# Shaping a nanobody against a glyoxalase-family protein

The target is a glyoxalase/bleomycin resistance/extradiol dioxygenase family protein from Alphaproteobacteria.

Target sequence: MRLNHVTLPVSDLAVAIAFYERLGLTLIVRAYPRYARFAVDDTSTLSVEVARDGQVGSAEVHLCCTDVDADFAAAEARGLIFDTAPTDQSYLWRTAAIRDPDGNRIILFSPGRNQHFPPWRLDGRRE

Starting nanobody, numbered sequentially rather than by an antibody scheme: QVQLQESGGGLVQAGGSLRLSCAASGSSLILYDNGWYRQAPGKEREFVAGIYFGGSTDYADSVKGRFTISRDNDTVYLQMNSLKPEDTAVYYCAAEELPEEEGAETPTYWGQGTQVTVSS

Computed backbone of the complex, before any changes:
Amino acid sequence: MRLNHVTLPVSDLAVAIAFYERLGLTLIVRAYPRYARFAVDDTSTLSVEVARDGQVGSAEVHLCCTDVDADFAAAEARGLIFDTAPTDQSYLWRTAAIRDPDGNRIILFSPGRNQHFPPWRLDGRRE
Amino acid sequence: QVQLQESGGGLVQAGGSLRLSCAASGSSLILYDNGWYRQAPGKEREFVAGIYFGGSTDYADSVKGRFTISRDNDTVYLQMNSLKPEDTAVYYCAAEELPEEEGAETPTYWGQGTQVTVSS
């Protein structure tokens, strides 16, 4: 199995669409008032769905970038304000962090080999 | 146009179970949410359960934990467990067309209804 889709709870569909398009995602499905879906790349998607009970903002999602700095700069040029600019982390990832309008955390990241094979990987995972 | 046909209603003793079905026909190119509503004699039609285009579900407080909505292709189901006399009503399925544009008006399609009667 592969993780290639995530749904984020949001409070306002039009506001959420504007944010994720400015982040650089391509809108591929729009179904008012509750649902939109974006292509992240050729094989992965992200959707937003309006939460009827108002429970929003608790999600954290990482979006893998070929070039975190370029994607960050492009998103800032489209008017987004990041919580954290691209930074090399002690866990050997390069990351930038932003919150969507509901407080869902979106992490642009470039982990390289260290996603699967960090120096501290547990034994017995050979394939 | 979407046409909806309910089935599975009937008489059941309190504590029993029924499964309602709603078959849709007409257009497969229309995006819609599905729902079940009910109307008891002398009362207004009330929401029971919904299953949305994205797959999330919603339930009226009075049926949470007892009823389950599901969908398979063009058929929507309502599994009703632990039935009570107050669940007695005509049950209607609905398809609420979803617009691509904010604020656009779109129709809701209704079935003819199926009677559910729960005896004590």
């Amino acid at each position: 199995m592969r993780l290639n889709h995530v749904t984020l709870p949001v409070s306002d569909l039009a506001v959420a669409i504007a944010f994720y398009e400015r982040l650089g995602l391509t809108l591929i499905v729009r179904a008012y008032p509750r649902y939109a879906r974006f292509a992240v790349d050729d094989t992965s998607t992200l959707s937003v769905e309006v939460a009827r009970d108002g429970q929003v903002g608790s999600a954290e999602v990482h979006l893998c970038c070929t070039d975190v700095d370029a994607d960050f700069a492009a998103a800032e040029a489209r008017g987004l304000i990041f919580d954290t600019a691209p930074t090399d982390q002690s866990y050997l990832w390069r990351t930038a962090a932003i919150r969507d309008p509901d407080g869902n955390r979106i992490i642009l990241f470039s982990p390289g080999r260290n996603q699967h094979f960090p120096p501290w990987r547990l034994d017995g995972r050979r394939e | 146009q979407v046409q909806l046909q309910e089935s599975g209603g009937g008489l059941v003793q309190a504590g029993g179970s029924l499964r309602l079905s709603c078959a849709a026909s007409g257009s497969s190119l229309i995006l819609y949410d599905n729902g079940w509503y009910r109307q008891a004699p002398g009362k207004e039609r009330e929401f029971v359960a919904g299953i949305y285009f994205g797959g999330s579900t919603d339930y009226a407080d009075s049926v949470k934990g007892r009823f389950t909505i599901s969908r398979d292709n063009d058929t929507v189901y309502l599994q009703m467990n632990s039935l009570k006399p107050e669940d007695t009503a005509v049950y209607y399925c609905a398809a609420e067309e979803l617009p691509e544009e904010e604020g656009a008006e779109t129709p809701t399609y209704w079935g003819q209804g199926t009677q559910v009667t729960v005896s004590s």

Every structure and binding outcome here is a prediction from a modeled interface, not a measurement.

## Binder position 54 and the CDR3 loop

In this binder, changing glycine 54 to methionine and leucine 98 to valine is predicted to reduce binding. Gly54, in CDR2, only grazes target Tyr35, while Leu98, in CDR3, rests against target Ala31. The variant has no reliable modeled placement, and neither change can be blamed individually. The starting design remains the incumbent, the best so far.

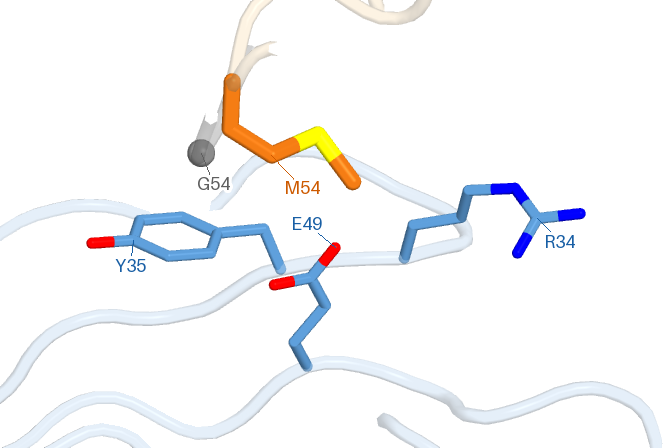
Glycine 54 to methionine near target Arg34, Tyr35 and Glu49, with the old residue gray, the new orange and the target's blue. The close-ups each come from a single predicted structure, whose polar contacts are dashed; the description keeps to bonds found in a majority of the models.

I'd call glutamate 100 to tyrosine a predicted loser for binding. Glu100 hydrogen-bonds to target Arg30 through its backbone, which tyrosine could also do, so that contact does not explain why the variant fails to settle on the target.

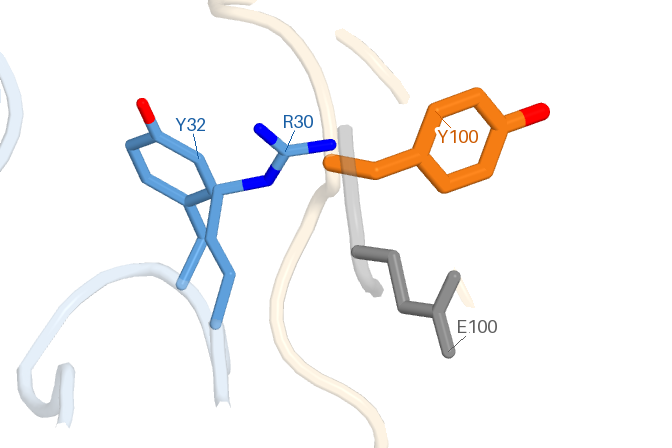
Glutamate 100 to tyrosine, overlaid on the earlier pose beside target Arg30 and Tyr32.

For proline 99 to valine with glutamate 100 to valine, the predicted shift in binding is essentially none. The valines preserve the backbone hydrogen bonds to target Tyr32 and Arg30, though proline's packing against Tyr32 goes. Elsewhere, lost salt bridges may offset new contacts. The incumbent stays.

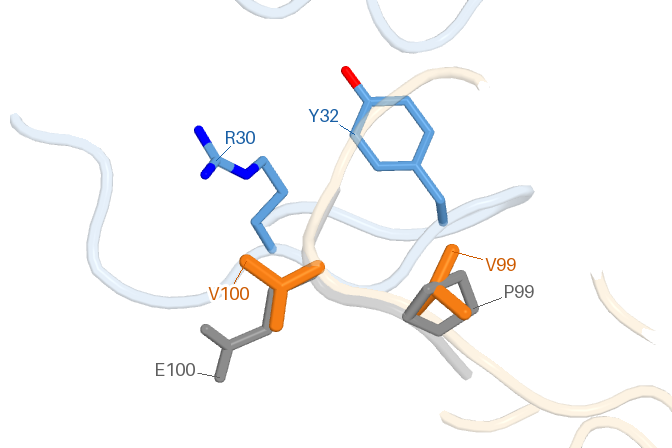
Proline 99 and glutamate 100 to valines, with target Arg30 and Tyr32.

Predicted affinity after changing glycine 54 to isoleucine turns out lower. Light contact with target Tyr35 gives way to an uncertain placement. This change stands alone, suggesting that the position needs glycine's small size or backbone freedom.

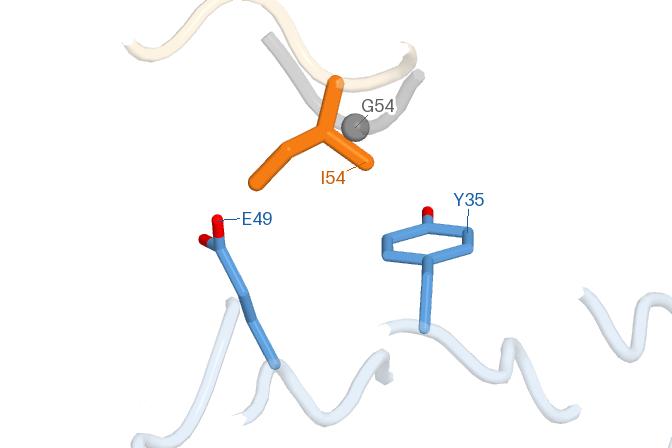
Glycine 54 to isoleucine, with target Tyr35 and Glu49.

Changing proline 99 to tyrosine boosts predicted binding. Tyr99 keeps the backbone-to-backbone hydrogen bond and packing with target Tyr32, and also reaches target Pro33, so its broad ring may cover this loop better. Elsewhere, binder Phe47 meets target Arg52, binder Phe53 meets target Ala31, and binder Glu96 forms a salt bridge with target Arg34. Binder Tyr52 and Leu98 release target Arg52 and Ala31, respectively. This variant becomes the incumbent.

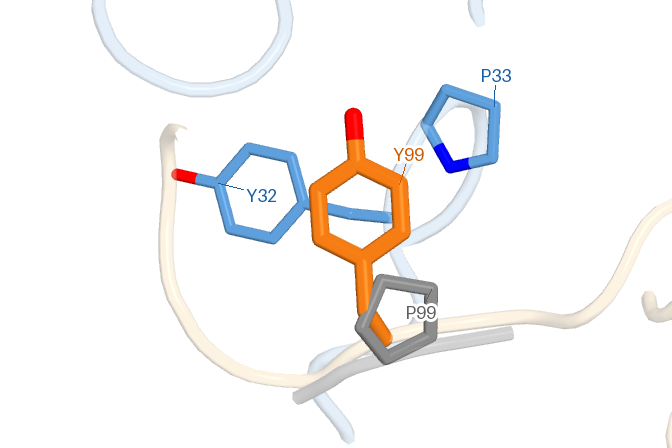
Proline 99 to tyrosine, with target Tyr32 and Pro33.

## Around target Glu49 and Arg34

I'd call serine 56 to leucine a predicted winner. Ser56 offers a hydrogen bond to target Glu49. Leu56 bonds to that residue through its backbone while nestling against target Pro9, Glu49 and Ala51, and this added nonpolar coverage plausibly explains the gain. Binder Tyr52 and Gly54 also engage target Glu49, although binder Asp33 now brings a like charge near it and binder Tyr99 leaves target Pro33. Leu56 is carried forward with Tyr99.

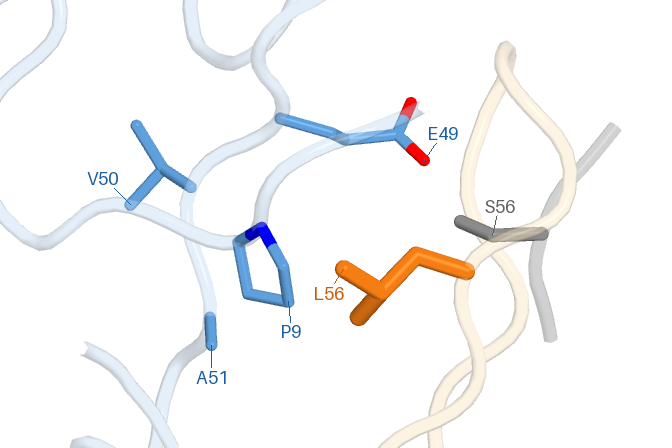
Serine 56 to leucine, with target Pro9, Glu49, Val50 and Ala51.

The computed effect of leucine 56 to tyrosine with glutamate 96 to threonine is a large decrease in binding. Tyrosine may be too bulky for leucine's place beside target Pro9, and threonine cannot reproduce the salt bridge to target Arg34. Either could explain why no convincing complex emerges.

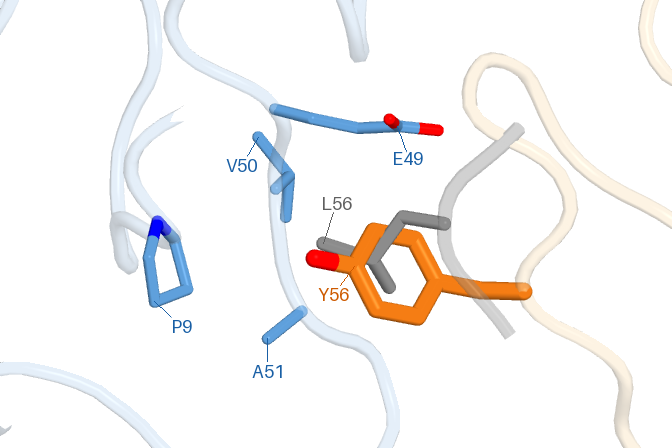
Leucine 56 to tyrosine, with target Pro9, Glu49, Val50 and Ala51.

Modeled affinity following glycine 54 to aspartate turns out far lower. The incumbent's Gly54 backbone hydrogen-bonds to target Glu49, whereas the variant has no dependable fit. Charge repulsion may contribute, but uncharged isoleucine also fares poorly here, pointing to a need for glycine itself.

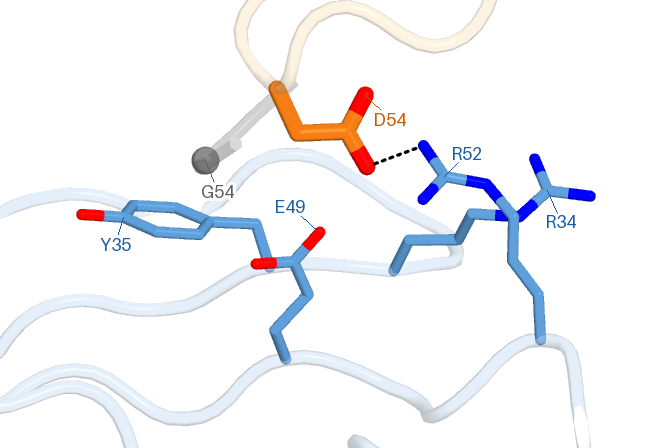
Glycine 54 to aspartate, with target Arg34, Tyr35, Glu49 and Arg52.

Changing glutamate 96 to aspartate and tyrosine 99 to proline sharply reduces predicted binding. Aspartate keeps the charge that pairs with target Arg34 but shortens its reach, and proline removes the aromatic ring lying against target Tyr32. The resulting placement is uncertain, and this variant cannot separate the two effects.

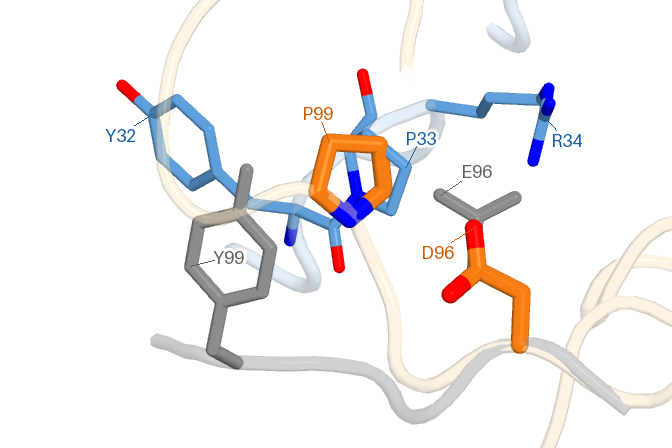
Glutamate 96 to aspartate and tyrosine 99 to proline, overlaid on the earlier pose beside target Tyr32, Pro33 and Arg34.

## Along the binder's CDR2

I'd expect tyrosine 59 to serine to be a loser for binding. Tyr59 brushes target Gln55, and Ser59 just as lightly brushes target Asp53. Binder Tyr37 gains a hydrogen bond to target Arg52, and binder Lys64 a salt bridge to target Asp53, so the contacts do not explain the decline.

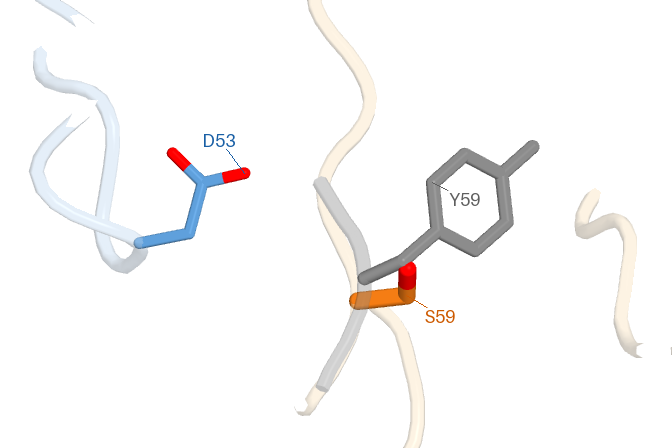
Tyrosine 59 to serine, with target Asp53.

For glycine 55 to arginine, the forecast is a large decrease in binding. Gly55 hydrogen-bonds to target Glu49 through its backbone. A positive charge looks attractive beside that acid, yet the variant finds no clear position, perhaps because the turn depends on glycine's flexibility.

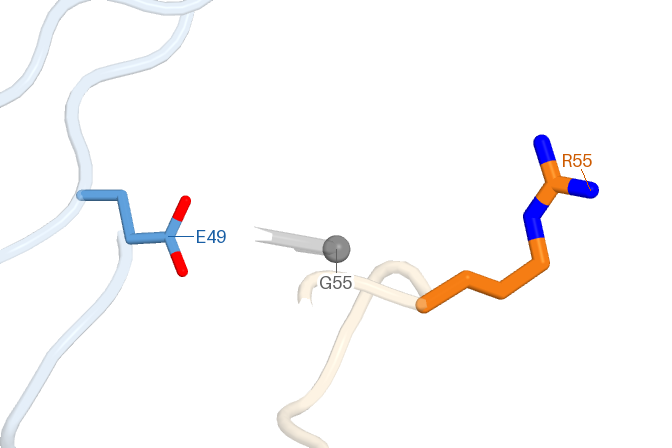
Glycine 55 to arginine, with target Glu49.

Predicted affinity following leucine 56 to phenylalanine and aspartate 58 to glycine is far lower. Leu56 fits against target Pro9, Glu49 and Ala51, while Asp58 leans on target Arg52 and hydrogen-bonds to its backbone. The variant cannot be placed reliably. Crowding by the ring and loss of aspartate's side chain are both plausible causes.

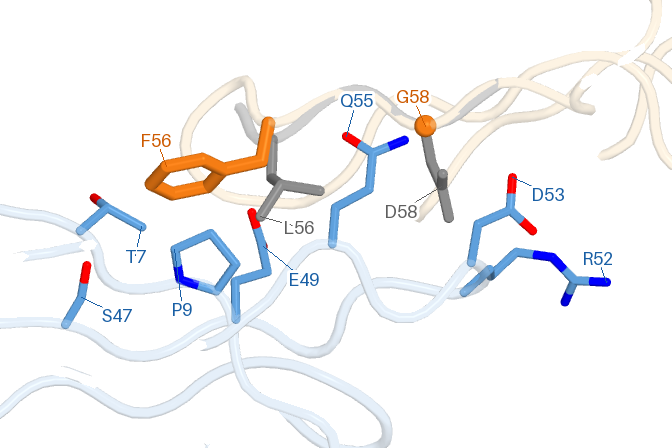
Leucine 56 to phenylalanine and aspartate 58 to glycine, overlaid on the earlier pose near target Pro9, Glu49 and Arg52.

In this binder, phenylalanine 53 to aspartate greatly reduces modeled binding. Phe53 lies against target Ala31 and Tyr35, a methyl group and an aromatic ring. A short, charged side chain probably suits that patch poorly, and no trustworthy arrangement results.

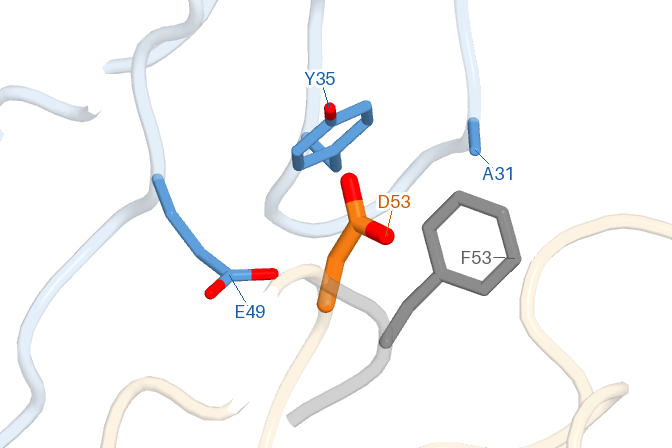
Phenylalanine 53 to aspartate, overlaid on the earlier pose beside target Ala31, Tyr35 and Glu49.

I'd call tyrosine 52 to tryptophan with glycine 54 to valine a heavy loser for predicted binding. Binder Tyr52 sits against target Arg34 and Glu49, and the Gly54 backbone bonds to the latter. Both changes add bulk, and the fit becomes uncertain. Since other replacements of Gly54 hurt on their own, tryptophan is not necessarily at fault.

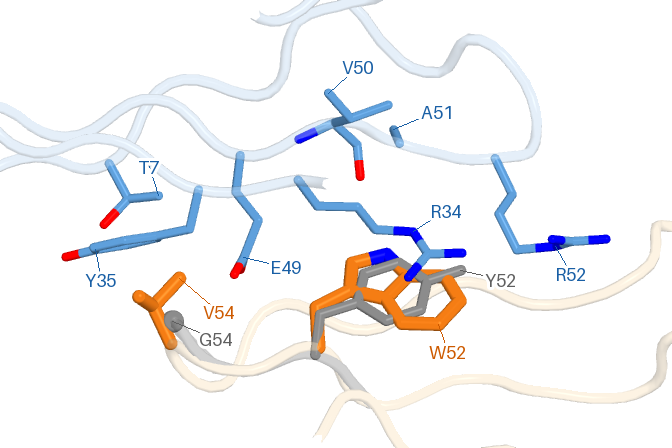
Tyrosine 52 to tryptophan and glycine 54 to valine, overlaid on the earlier pose near target Arg34, Tyr35 and Glu49.

## CDR3 beside target Ala31 and Tyr32

The computed effect of tyrosine 59 to arginine with tyrosine 99 to leucine is a decrease in binding. Position 59 gives up its faint touch on target Gln55 and finds no lasting partner. Leu99 retains the backbone bond to target Tyr32 but loses the packing. Binder Leu98 regains target Ala31, while binder Asp33 stops packing against target Arg34. The missing ring at 99 may matter, though replacing Tyr59 could also be responsible.

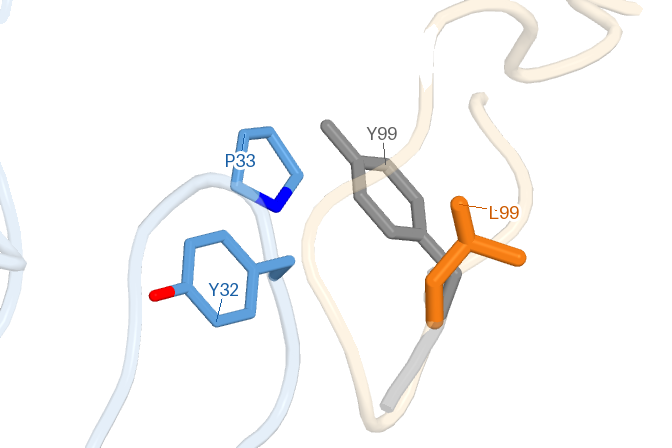
Tyrosine 99 to leucine, with target Tyr32 and Pro33.

Predicted affinity following leucine 98 to isoleucine and glutamate 100 to tyrosine turns out higher. Leu98 only skims target Ala31, Tyr32 and Pro33, and the Glu100 backbone bonds to target Arg30. Both new residues instead press against target Ala31, which may outweigh losing that bond and the one from binder Gly55 to target Glu49. Tyr100 alone is unfavorable in the starting design, so its value seems to depend on context, whether Ile98, Tyr99 or Leu56. Both changes enter the incumbent, and neither can claim sole credit.

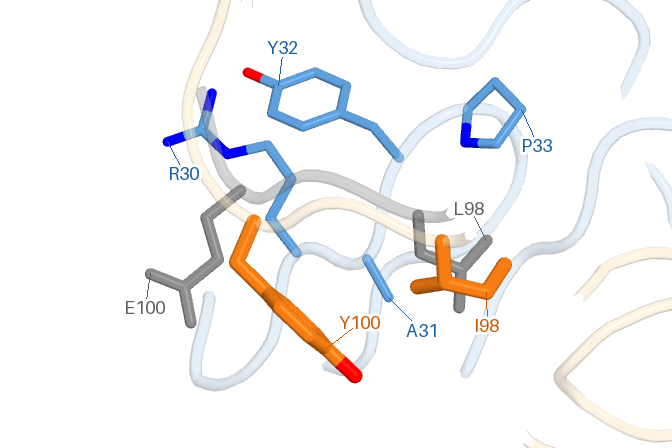
Leucine 98 to isoleucine and glutamate 100 to tyrosine, with target Arg30, Ala31, Tyr32 and Pro33.

Changing phenylalanine 53 to proline sharply reduces expected binding. Phe53 now covers target Ala31 and Tyr35 and also hydrogen-bonds to target Glu49 through its backbone. Proline has neither an aromatic ring nor a backbone amide hydrogen, which may explain why no credible complex forms.

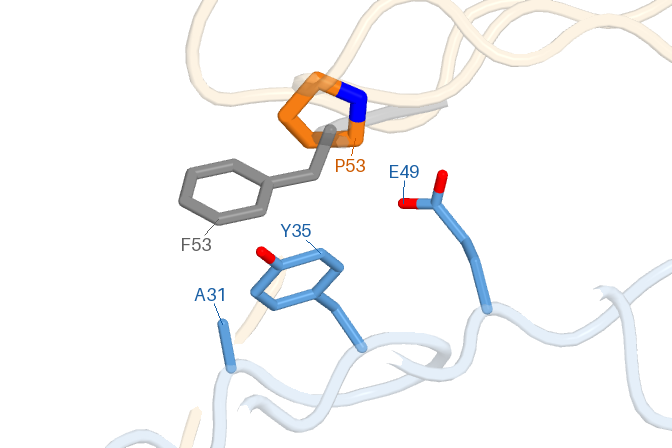
Phenylalanine 53 to proline, overlaid on the earlier pose beside target Ala31, Tyr35 and Glu49.

I'd call tyrosine 99 to proline a major loser in predicted binding. Tyr99 holds target Tyr32 by packing and a backbone bond, and the variant has no secure placement. Proline makes both contacts in the starting design, so they alone do not explain the drop. The remodeled loop may tolerate its rigidity less well.

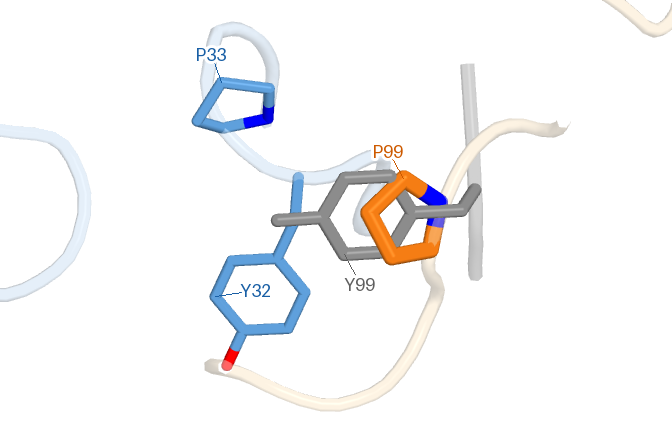
Tyrosine 99 to proline, with target Tyr32 and Pro33.

## The whole interface

The best design combines serine 56 to leucine, leucine 98 to isoleucine, proline 99 to tyrosine and glutamate 100 to tyrosine. It is predicted to bind far better than the start, with moderate confidence in its modeled interface.

Final sequence: QVQLQESGGGLVQAGGSLRLSCAASGSSLILYDNGWYRQAPGKEREFVAGIYFGGLTDYADSVKGRFTISRDNDTVYLQMNSLKPEDTAVYYCAAEEIYYEEGAETPTYWGQGTQVTVSS

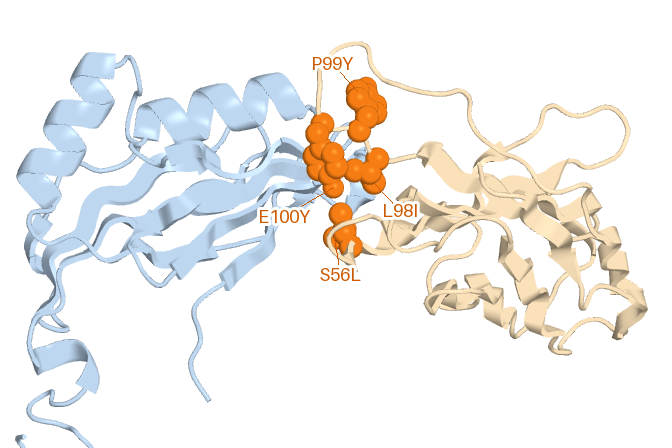
The final complex, with the target pale blue, the binder pale orange and side chains that differ from the start as orange spheres.

The predictions favor hydrophobic packing supported by backbone hydrogen bonds. In the binder's CDR3, that means aromatic Tyr99 against target Tyr32, with Ile98 and Tyr100 together on target Ala31. In CDR2, it means aromatic Phe53 over target Ala31 and Tyr35, aliphatic Leu56 beside target Pro9, and glycines at 54 and 55 near target Glu49.

The favored design also keeps acidic Asp33 and Glu96 paired with target Arg34, Tyr52 against the same arginine, and Phe47 and Asp58 against target Arg52, though no variant tests these individually.

The predictions argue against adding side chains at binder positions 54 or 55, placing aspartate or proline at 53, restoring proline at 99, and replacing Tyr59 despite its faint contact. Aromatic rings at 56 also look risky, although they appear only alongside other changes.